The target is an enamine/imine deaminase from Betaproteobacteria.

Target sequence: MSISTSGPVTRHHVGARLSEIAIHHGTVYLAGQIPENSPGADMRVQTEEVLCHVERLLNEAGSSKAHILMCQIFIREAQDIAAMNAVWDAWIVPGHTPPRATVIAPAINPDYRIEVIVTAAQIAAD

Starting minibinder sequence: DEEFLEEYLRTPEAREHVAQAKREGGNTTVMKSVPALDGDPDKTDLATFEILPDGRLTEPERRRFPIPRRRRRAAQ

The two are predicted to dock like this:
């Protein structure tokens, strides 16, 4: 019998309820990103904040928005999708668009129109 | 802003945007998370600008966000 063990999990910004970042075998998992500093703002502003934090955290973890493996987007109302996509389309890197799913699933806080969950690959060392 | 833009132009990401602008014959919009211009380590900027097909950049517009405090994150 062989005993198989996982590699270590690295965590950044470990809080009591969640960690902002977990890394395992070169894969980066971010906590869900919400527009904490723009509650009640329109979808354009809230998407700008959320994606700004996604990119910041990915860079901290040795990744980038060009290395996203999956992006799950939850929005409150279908009418906001065009505004969200306008920000998204300006944010992505041409030729490196990630797999993405967008569904209606309202965040618990009614002032948030959007939440985003991202996994990404760390940039390979040379 | 000038130093940030010059450094950005050397990145592979910027090359992808220039290639896209050339293919479409028009500017491409870039949004980039960067350190806050005022140097505050607890804030981040979202810089928005365009890249022209010849590689020139427009003057960035910035929106500034506080970096969220860990223990005050929303109920998730």
């Amino acid at each position: 019998m062989s005993i198989s063990t996982s590699g270590p999990v690295t965590r950044h910004h470990v809080g009591a309820r969640l960690s902002e970042i977990a890394i395992h075998h070169g894969t980066v998992y971010l906590a869900g990103q919400i527009p904490e500093n723009s509650p009640g703002a329109d979808m354009r502003v809230q998407t700008e904040e959320v994606l700004c934090h996604v990119e910041r955290l990915l860079n901290e973890a040795g990744s980038s928005k060009a290395h996203i493996l999956m992006c799950q987007i939850f929005i409150r109302e279908a009418q906001d999708i065009a505004a969200m996509n306008a920000v998204w389309d300006a944010w992505i890197v041409p030729g490196h668009t990630p797999p993405r799913a967008t569904v209606i699933a309202p965040a618990i806080n009614p002032d948030y129109r959007i939440e985003v969950i991202v996994t990404a690959a760390q940039i390979a060392a040379d | 802003d000038e130093e940030f833009l010059e450094e950005y132009l050397r990145t592979p990401e910027a090359r992808e945007h220039v290639a896209q602008a050339k293919r479409e014959g028009g500017n491409t919009t870039v949004m980039k998370s960067v350190p806050a211009l005022d140097g505050d380590p607890d804030k981040t900027d979202l810089a928005t600008f365009e890249i022209l097909p010849d590689g020139r950049l427009t003057e960035p517009e910035r929106r500034r966000f506080p970096i969220p405090r860990r223990r005050r994150r929303a109920a998730q």

All the structures and binding outcomes here are computed predictions, not laboratory measurements.

## E16T, K32I and Q76K

What happens when E16T, K32I and Q76K are made together? In the starting binder, Glu16 rests against the target's Val93 and His96, Lys32 forms a salt bridge with its Glu55, and Gln76 grazes its Leu18, Ile34 and Glu115.

Computed binding drops sharply, and the variant has no reliable placement on the target. Losing the salt bridge may contribute, but the effects of the three mutations cannot be separated.

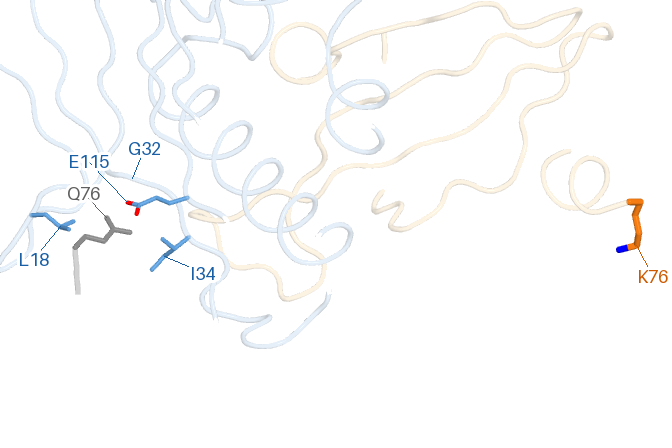
Q76K overlaid on the earlier pose, with the old side chain in gray, the new one in orange, and target residues Leu18, Gly32, Ile34 and Glu115 in blue. The close-ups each come from a single predicted structure, whose polar contacts are dashed; a bond that most other predictions lack is treated as absent in the text.

## T11F

Does T11F matter, given that the binder's Thr11 sits in a loop with no consistent target contact?

The variant comes out behind in the prediction. Phe11 finds no lasting partner either, and although the binder's Arg73 now meets target Leu18, the contacts do not explain the decline.

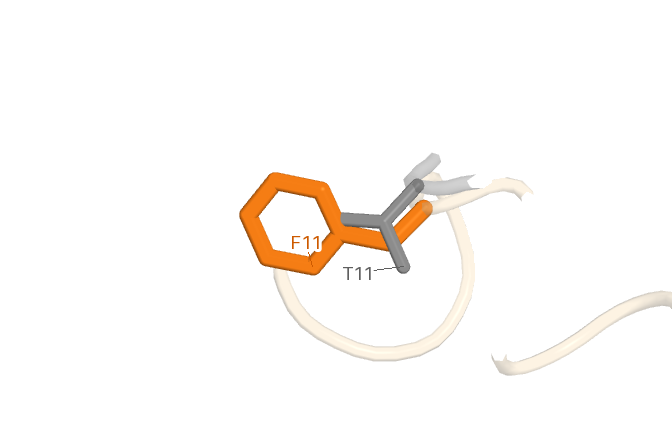
T11F, with no target residue near enough to show.

## T29F

The binder's Thr29, on the first strand, lies against target Ala90. What does T29F do there?

It sends computed binding far down and leaves the binder's position uncertain. A plausible reading is that a phenyl ring needs more room than this spot offers.

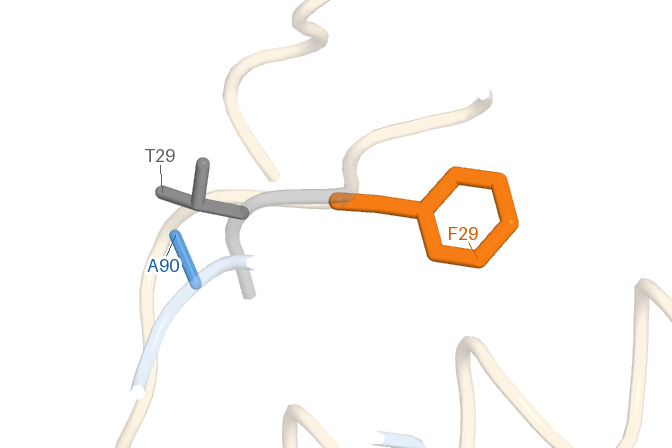
T29F superimposed on the earlier pose, beside target Ala90.

## S33D

How does the first strand take S33D? The binder's Ser33 nestles against target Cys52 and Glu55, hydrogen bonding to the backbone of Cys52 and, through its own backbone, to Glu55.

This variant falls far behind in the prediction, with no dependable bound arrangement. Aspartate would put a negative charge right beside target Glu55, so repulsion in a tight space is a likely cause.

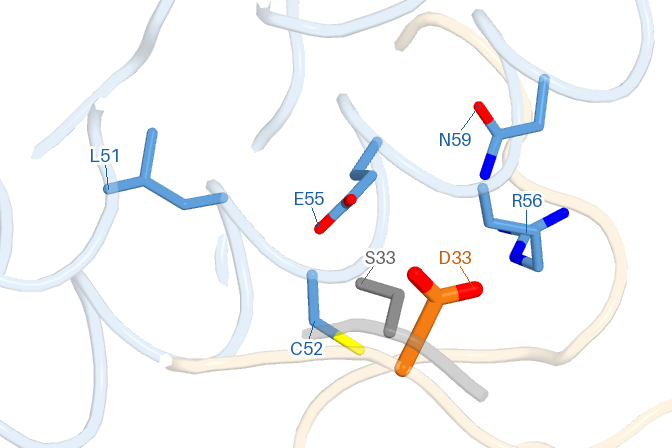
S33D laid onto the earlier pose, among target Leu51, Cys52, Glu55, Arg56 and Asn59.

## M31E

On the same strand, the binder's Met31 sits against target Val87, Ala90 and Trp91, while its backbone hydrogen bonds to target Lys65 and Ala90. What follows from M31E?

A large fall in computed binding follows, and the model cannot settle on a complex. Val87, Ala90 and Trp91 form a hydrophobic patch, where burying a carboxylate probably costs too much of its contact with water.

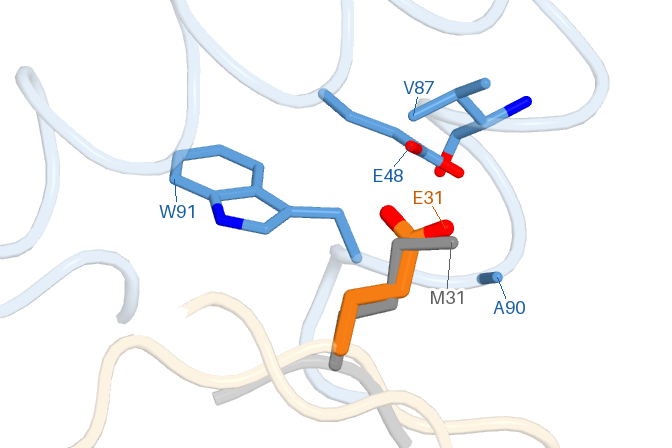
M31E overlaid on the earlier pose, with target Glu48, Val87, Ala90 and Trp91.

## E16K, D45L and A75E

What about combining E16K, D45L and A75E? The binder's Glu16, on the second helix, contacts target Val93 and His96. Its Asp45 only brushes target Cys52, and its Ala75 has no regular partner.

Computed binding goes down steeply. With no trustworthy pose to inspect, the loss cannot be pinned on the charge reversal at position 16 or on either companion.

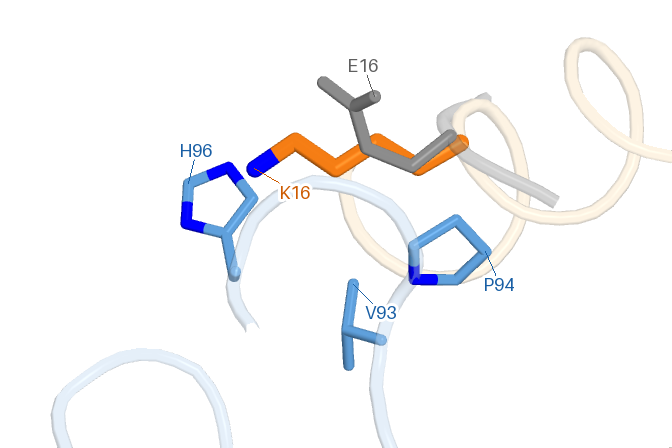
E16K near target Val93, Pro94 and His96.

## E16S, R63I and P68I

How do E16S, R63I and P68I fare? Besides Glu16's contacts with target Val93 and His96, these mutations involve binder Arg63's salt bridge to target Glu48 and binder Pro68's contact with target His53.

The prediction puts the variant behind the starting design, still the current lead. All three new residues merely skim the target, and binder Ser33, Pro66 and Ile67 also lose some of their hold. The decline may reflect this general loosening.

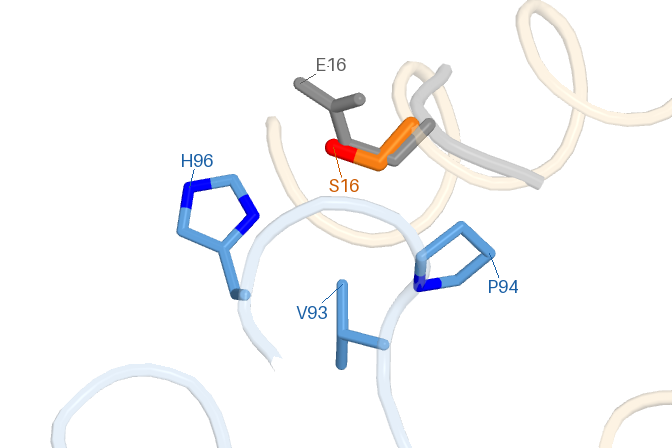
E16S beside target Val93, Pro94 and His96.

## F65M

The binder's Phe65, on the third strand, lies across Glu48, Glu49 and Cys52 of a target helix. What changes with F65M?

Computed binding goes down. Met65 reaches the same residues, but binder Thr44 and Leu46 lose their packing against target Arg56 and Cys52, respectively. A broad, rigid ring may seat the sheet on this helix better than a flexible chain does.

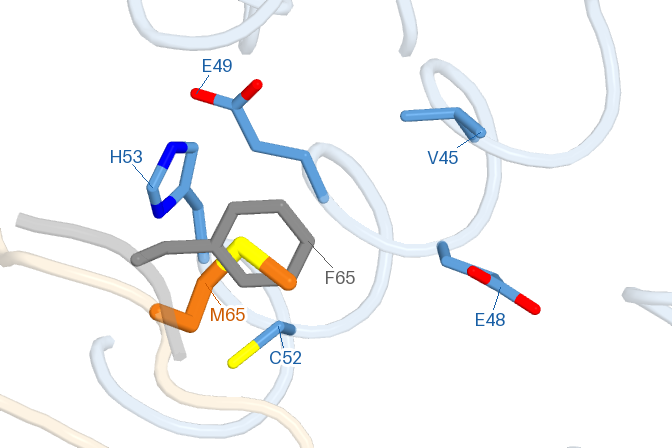
F65M with target Val45, Glu48, Glu49, Cys52 and His53.

## R73K

Does R73K make a difference in the binder's tail, where Arg73 has no stable hold on the target?

Predicted binding stays about level, and the mutation is not kept. Lys73 just reaches target Arg17. Trading one positive side chain for another at the fringe seems to change little.

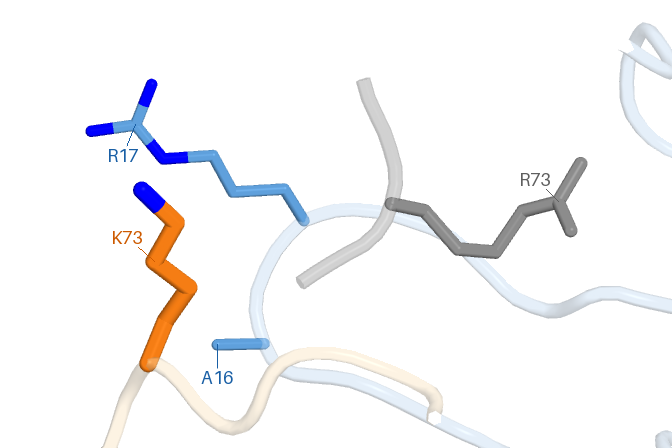
R73K near target Ala16 and Arg17, with the old binder laid onto the new pose.

## K32R, P66A and P68G

What comes of K32R, P66A and P68G? Binder Lys32 pairs with target Glu55, binder Pro66 touches target Asn37 and hydrogen bonds to it through the backbone, and binder Pro68 meets target His53.

The prediction is roughly a tie, so the current lead stays. Arg32 only grazes Glu55 and Gly68 brushes target Glu36, while Ala66 retains the backbone bond. The two proline rings appear dispensable, at least in this combination.

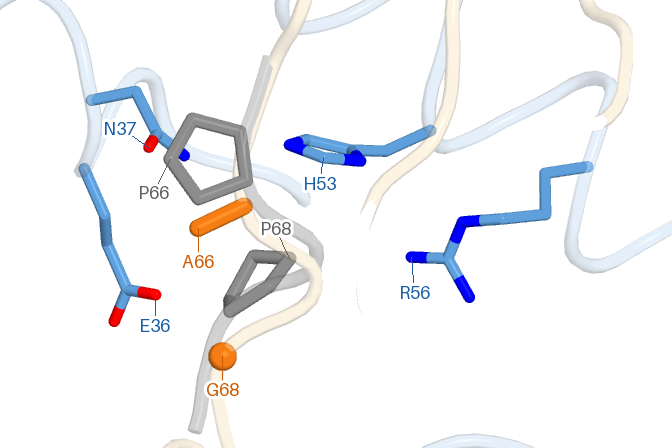
P66A and P68G with target Glu36, Asn37, His53 and Arg56.

## I67W

The binder's loop residue Ile67 leans on target Arg56. What does the larger side chain of I67W bring?

The variant ends up behind in the prediction. Trp67 contacts target Glu20 and Leu57 as well as Arg56, and binder Pro41 and Thr44 gain hydrogen bonds to that arginine, while binder Ser33 loses its packing against target Cys52. Fitting the ring may carry a cost, but the contacts give no clear explanation.

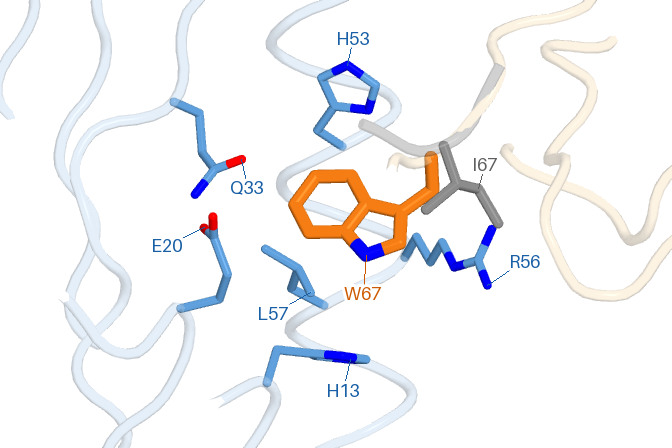
I67W among target His13, Glu20, Gln33, His53, Arg56 and Leu57.

## T29P, S33A and R71Q

Binder Thr29 touches target Ala90, binder Ser33 sits against target Cys52 and Glu55, and Arg71 in the binder's tail has no consistent partner. What is the effect of T29P, S33A and R71Q?

Computed binding goes up by a large margin, and the variant becomes the current lead, carrying all three mutations forward. Pro29 still meets Ala90, and Ala33 keeps its packing and backbone bond with Glu55. Gln71 settles against target Glu20 and Leu57, hydrogen bonding to Glu20, Gln33 and Arg56 and, through its backbone, to His13.

Elsewhere, binder Arg70 gains salt bridges to target Glu20 and Glu36, binder Thr44 hydrogen bonds to target Arg56, and binder Glu13 no longer sits near the like charge of target Glu55. An amide can both donate and accept hydrogen bonds, which may suit this mixed polar site and anchor the tail, though no single mutation can be credited.

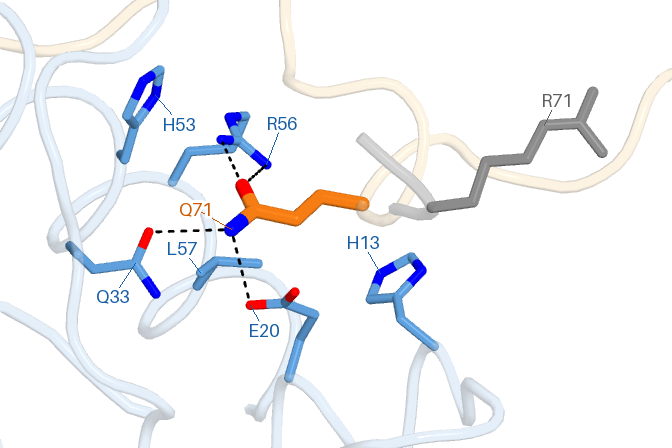
R71Q with target His13, Glu20, Gln33, His53, Arg56 and Leu57, the old binder laid onto the new pose.

## E16N, R63K and R72Y

Where do E16N, R63K and R72Y take the current lead? Binder Glu16 rests on target Val93 and His96. Binder Arg63 touches target Val45 and bridges to Glu48, close to the like charge of Arg44, and binder Arg72 skims target His13.

They put it far behind in the prediction. Asn16 hydrogen bonds to His96 and the backbone of target Pro94, Lys63 keeps the salt bridge, and Tyr72 has no lasting contact. Binder Gln71, however, loses its hydrogen bonds to target His13, Glu20 and Gln33. That disturbed network is a plausible cause, whichever mutation is responsible.

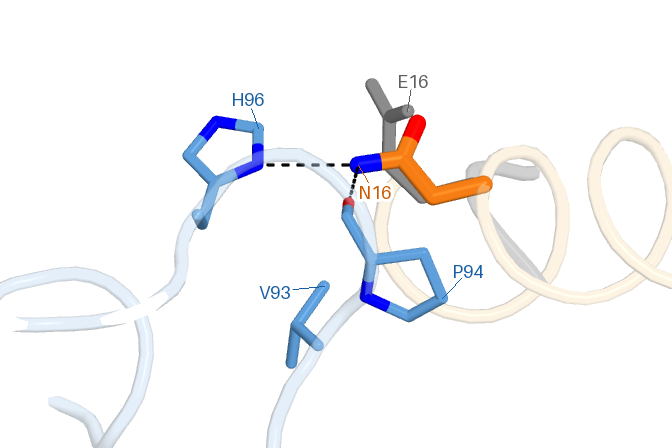
E16N beside target Val93, Pro94 and His96.

## P66Y, Q71R and R73Y

Binder Pro66 lies against target Asn37, binder Gln71 holds the polar network around target Glu20, and binder Arg73 now touches target Glu60. How does a variant with P66Y, Q71R and R73Y compare?

Its computed binding is much lower. Tyr66 keeps only the backbone bond to Asn37, and Tyr73 finds no regular partner. Arg71 forms salt bridges with target Glu20 and Glu36, but the glutamine's network is gone and binder Arg70 loses its bridge to Glu20. The neighbouring arginines may compete for that carboxylate, although the tyrosines could also contribute.

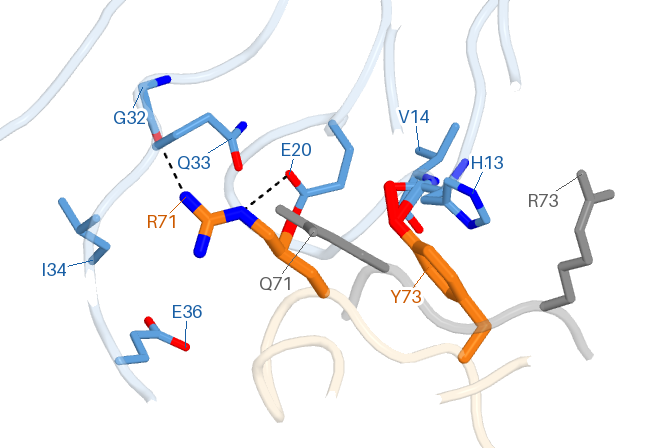
Q71R and R73Y near target His13, Glu20, Gly32, Gln33 and Glu36.

## M31L

What does M31L do where the binder's Met31 covers target Val87, Ala90 and Trp91?

Computed binding is essentially unchanged, and methionine stays. Leu31 no longer reaches Val87, but it keeps Ala90, Trp91 and the backbone hydrogen bonds. The patch seems to accept another hydrophobic side chain of similar size.

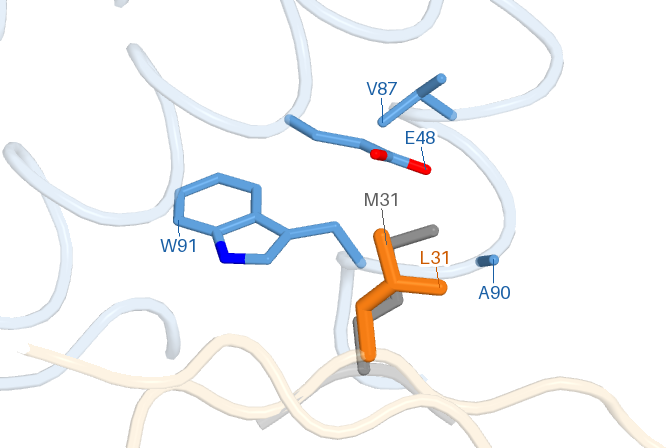
M31L with target Glu48, Val87, Ala90 and Trp91.

## V18W

The binder's Val18, on the second helix, makes no sustained contact with the target. Does V18W change anything?

The variant comes out ahead in the prediction and becomes the current lead. Trp18 has no regular target partner either, so the contacts do not account for the gain. The large ring might improve packing within the binder, but that is conjecture.

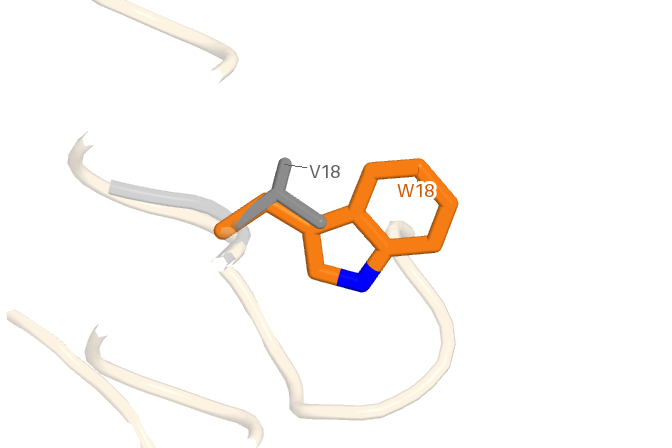
V18W, with no target residue close enough to draw.

## K32F

What happens with K32F, at the first-strand position where binder Lys32 pairs with target Glu55?

Computed binding goes down sharply. Phe32 makes only glancing contact with target Glu55 and Lys65, and binder Glu13 loses its own salt bridge to Lys65. Since arginine was tolerated here in combination, even with little direct contact, a positive charge near Glu55 may matter more than the exact bridge.

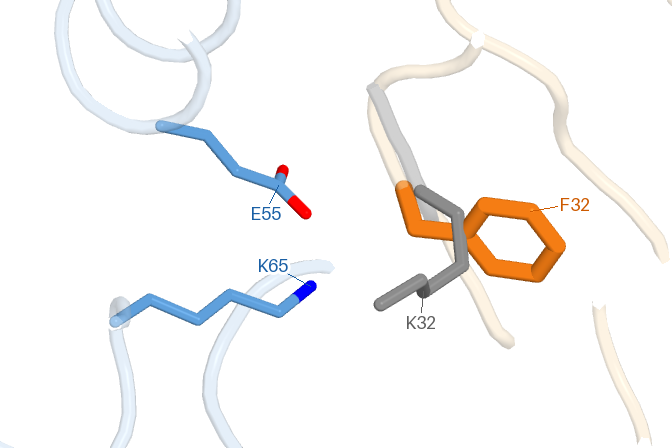
K32F beside target Glu55 and Lys65.

## T28V, V30S and M31S

How does the first strand respond to T28V, V30S and M31S? Binder Thr28 has no consistent partner, binder Val30 brushes target Ala90, and binder Met31 covers the target's hydrophobic patch.

The variant lands far behind in the prediction, and the binder shifts on the target. Val28 and Ser30 engage as little as their predecessors. Ser31 retains only the backbone bond to target Lys65, and binder Arg70 loses its bridge to target Glu36. Uncovering the patch is a likely contributor, though it is not tested alone.

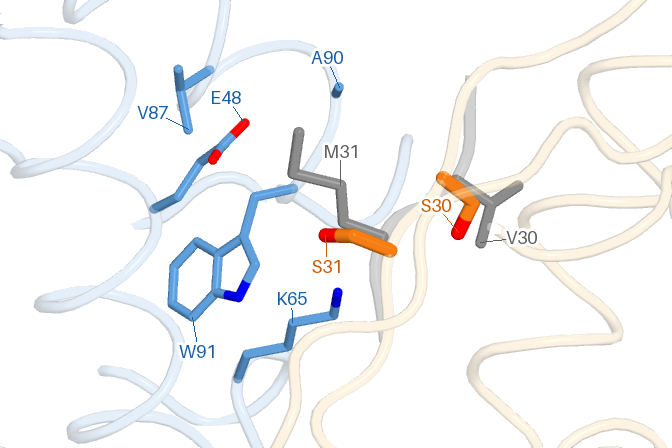
M31S and V30S with target Glu48, Lys65, Val87, Ala90 and Trp91.

## R15Q, H17R and M31S

What if M31S comes with R15Q and H17R instead? On the binder's second helix, Arg15 has no lasting target contact and His17 rests on target Pro94, while binder Met31 lies on target Val87, Ala90 and Trp91.

Computed binding goes down. Ser31 keeps the backbone bonds but loses the hydrophobic packing. Arg17 contacts target Ala90 and Pro94 and hydrogen bonds to the backbones of Asp89, Ala90 and Ile92. Binder Glu16 moves from target Val93 and His96 to Pro94, which binder Gln20 releases. The arginine's bonds may offset part of the cost of losing methionine.

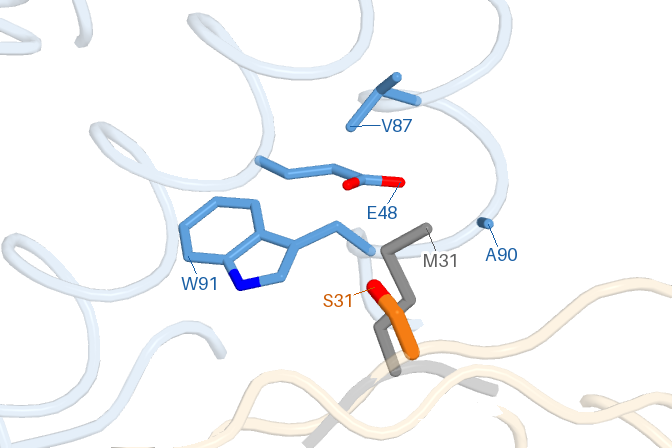
M31S with target Glu48, Val87, Ala90 and Trp91.

## What the target wants

The best design overall carries V18W, T29P, S33A and R71Q. Its computed binding is far above the starting design's, and its interface is predicted with confidence.

Final minibinder sequence: DEEFLEEYLRTPEAREHWAQAKREGGNTPVMKAVPALDGDPDKTDLATFEILPDGRLTEPERRRFPIPRRQRRAAQ

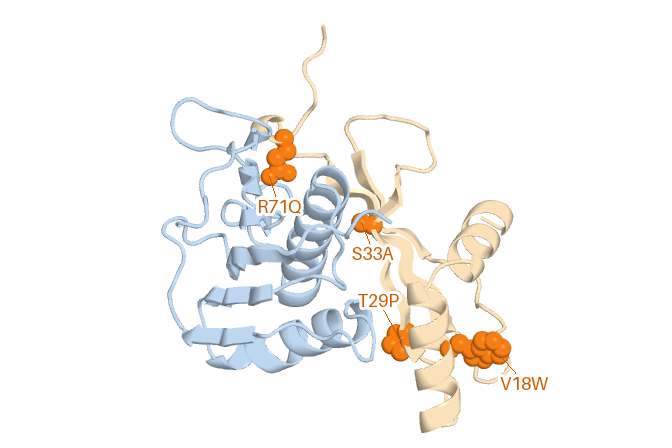
The final complex, with the target in pale blue, the binder in pale orange and the side chains that differ from the start as orange spheres.

On the binder's first strand, the predictions favor a medium-sized hydrophobic residue at position 31, methionine or leucine, over target Ala90 and Trp91. They also favor compact residues at 29 and 33 and a positive charge at 32, near target Glu55. Phenylalanine at 29 or 32 and acidic residues at 31 or 33 are the clearest things to avoid, and both variants with serine at 31 fall behind.

On the third strand, the predictions prefer phenylalanine to methionine at 65, against target Glu48, Glu49 and Cys52, and in the following loop isoleucine to tryptophan at 67. Binder Glu16 and Arg63 look worth keeping, although they were changed only alongside other residues.

In the tail, the favored arrangement has a neutral amide at 71, bonding to target Glu20, Gln33 and Arg56, with binder Arg70 pairing with target Glu20 and Glu36. That evidence also comes from combined mutations, but variants that disturb this network lose much predicted binding, even when they make new contacts.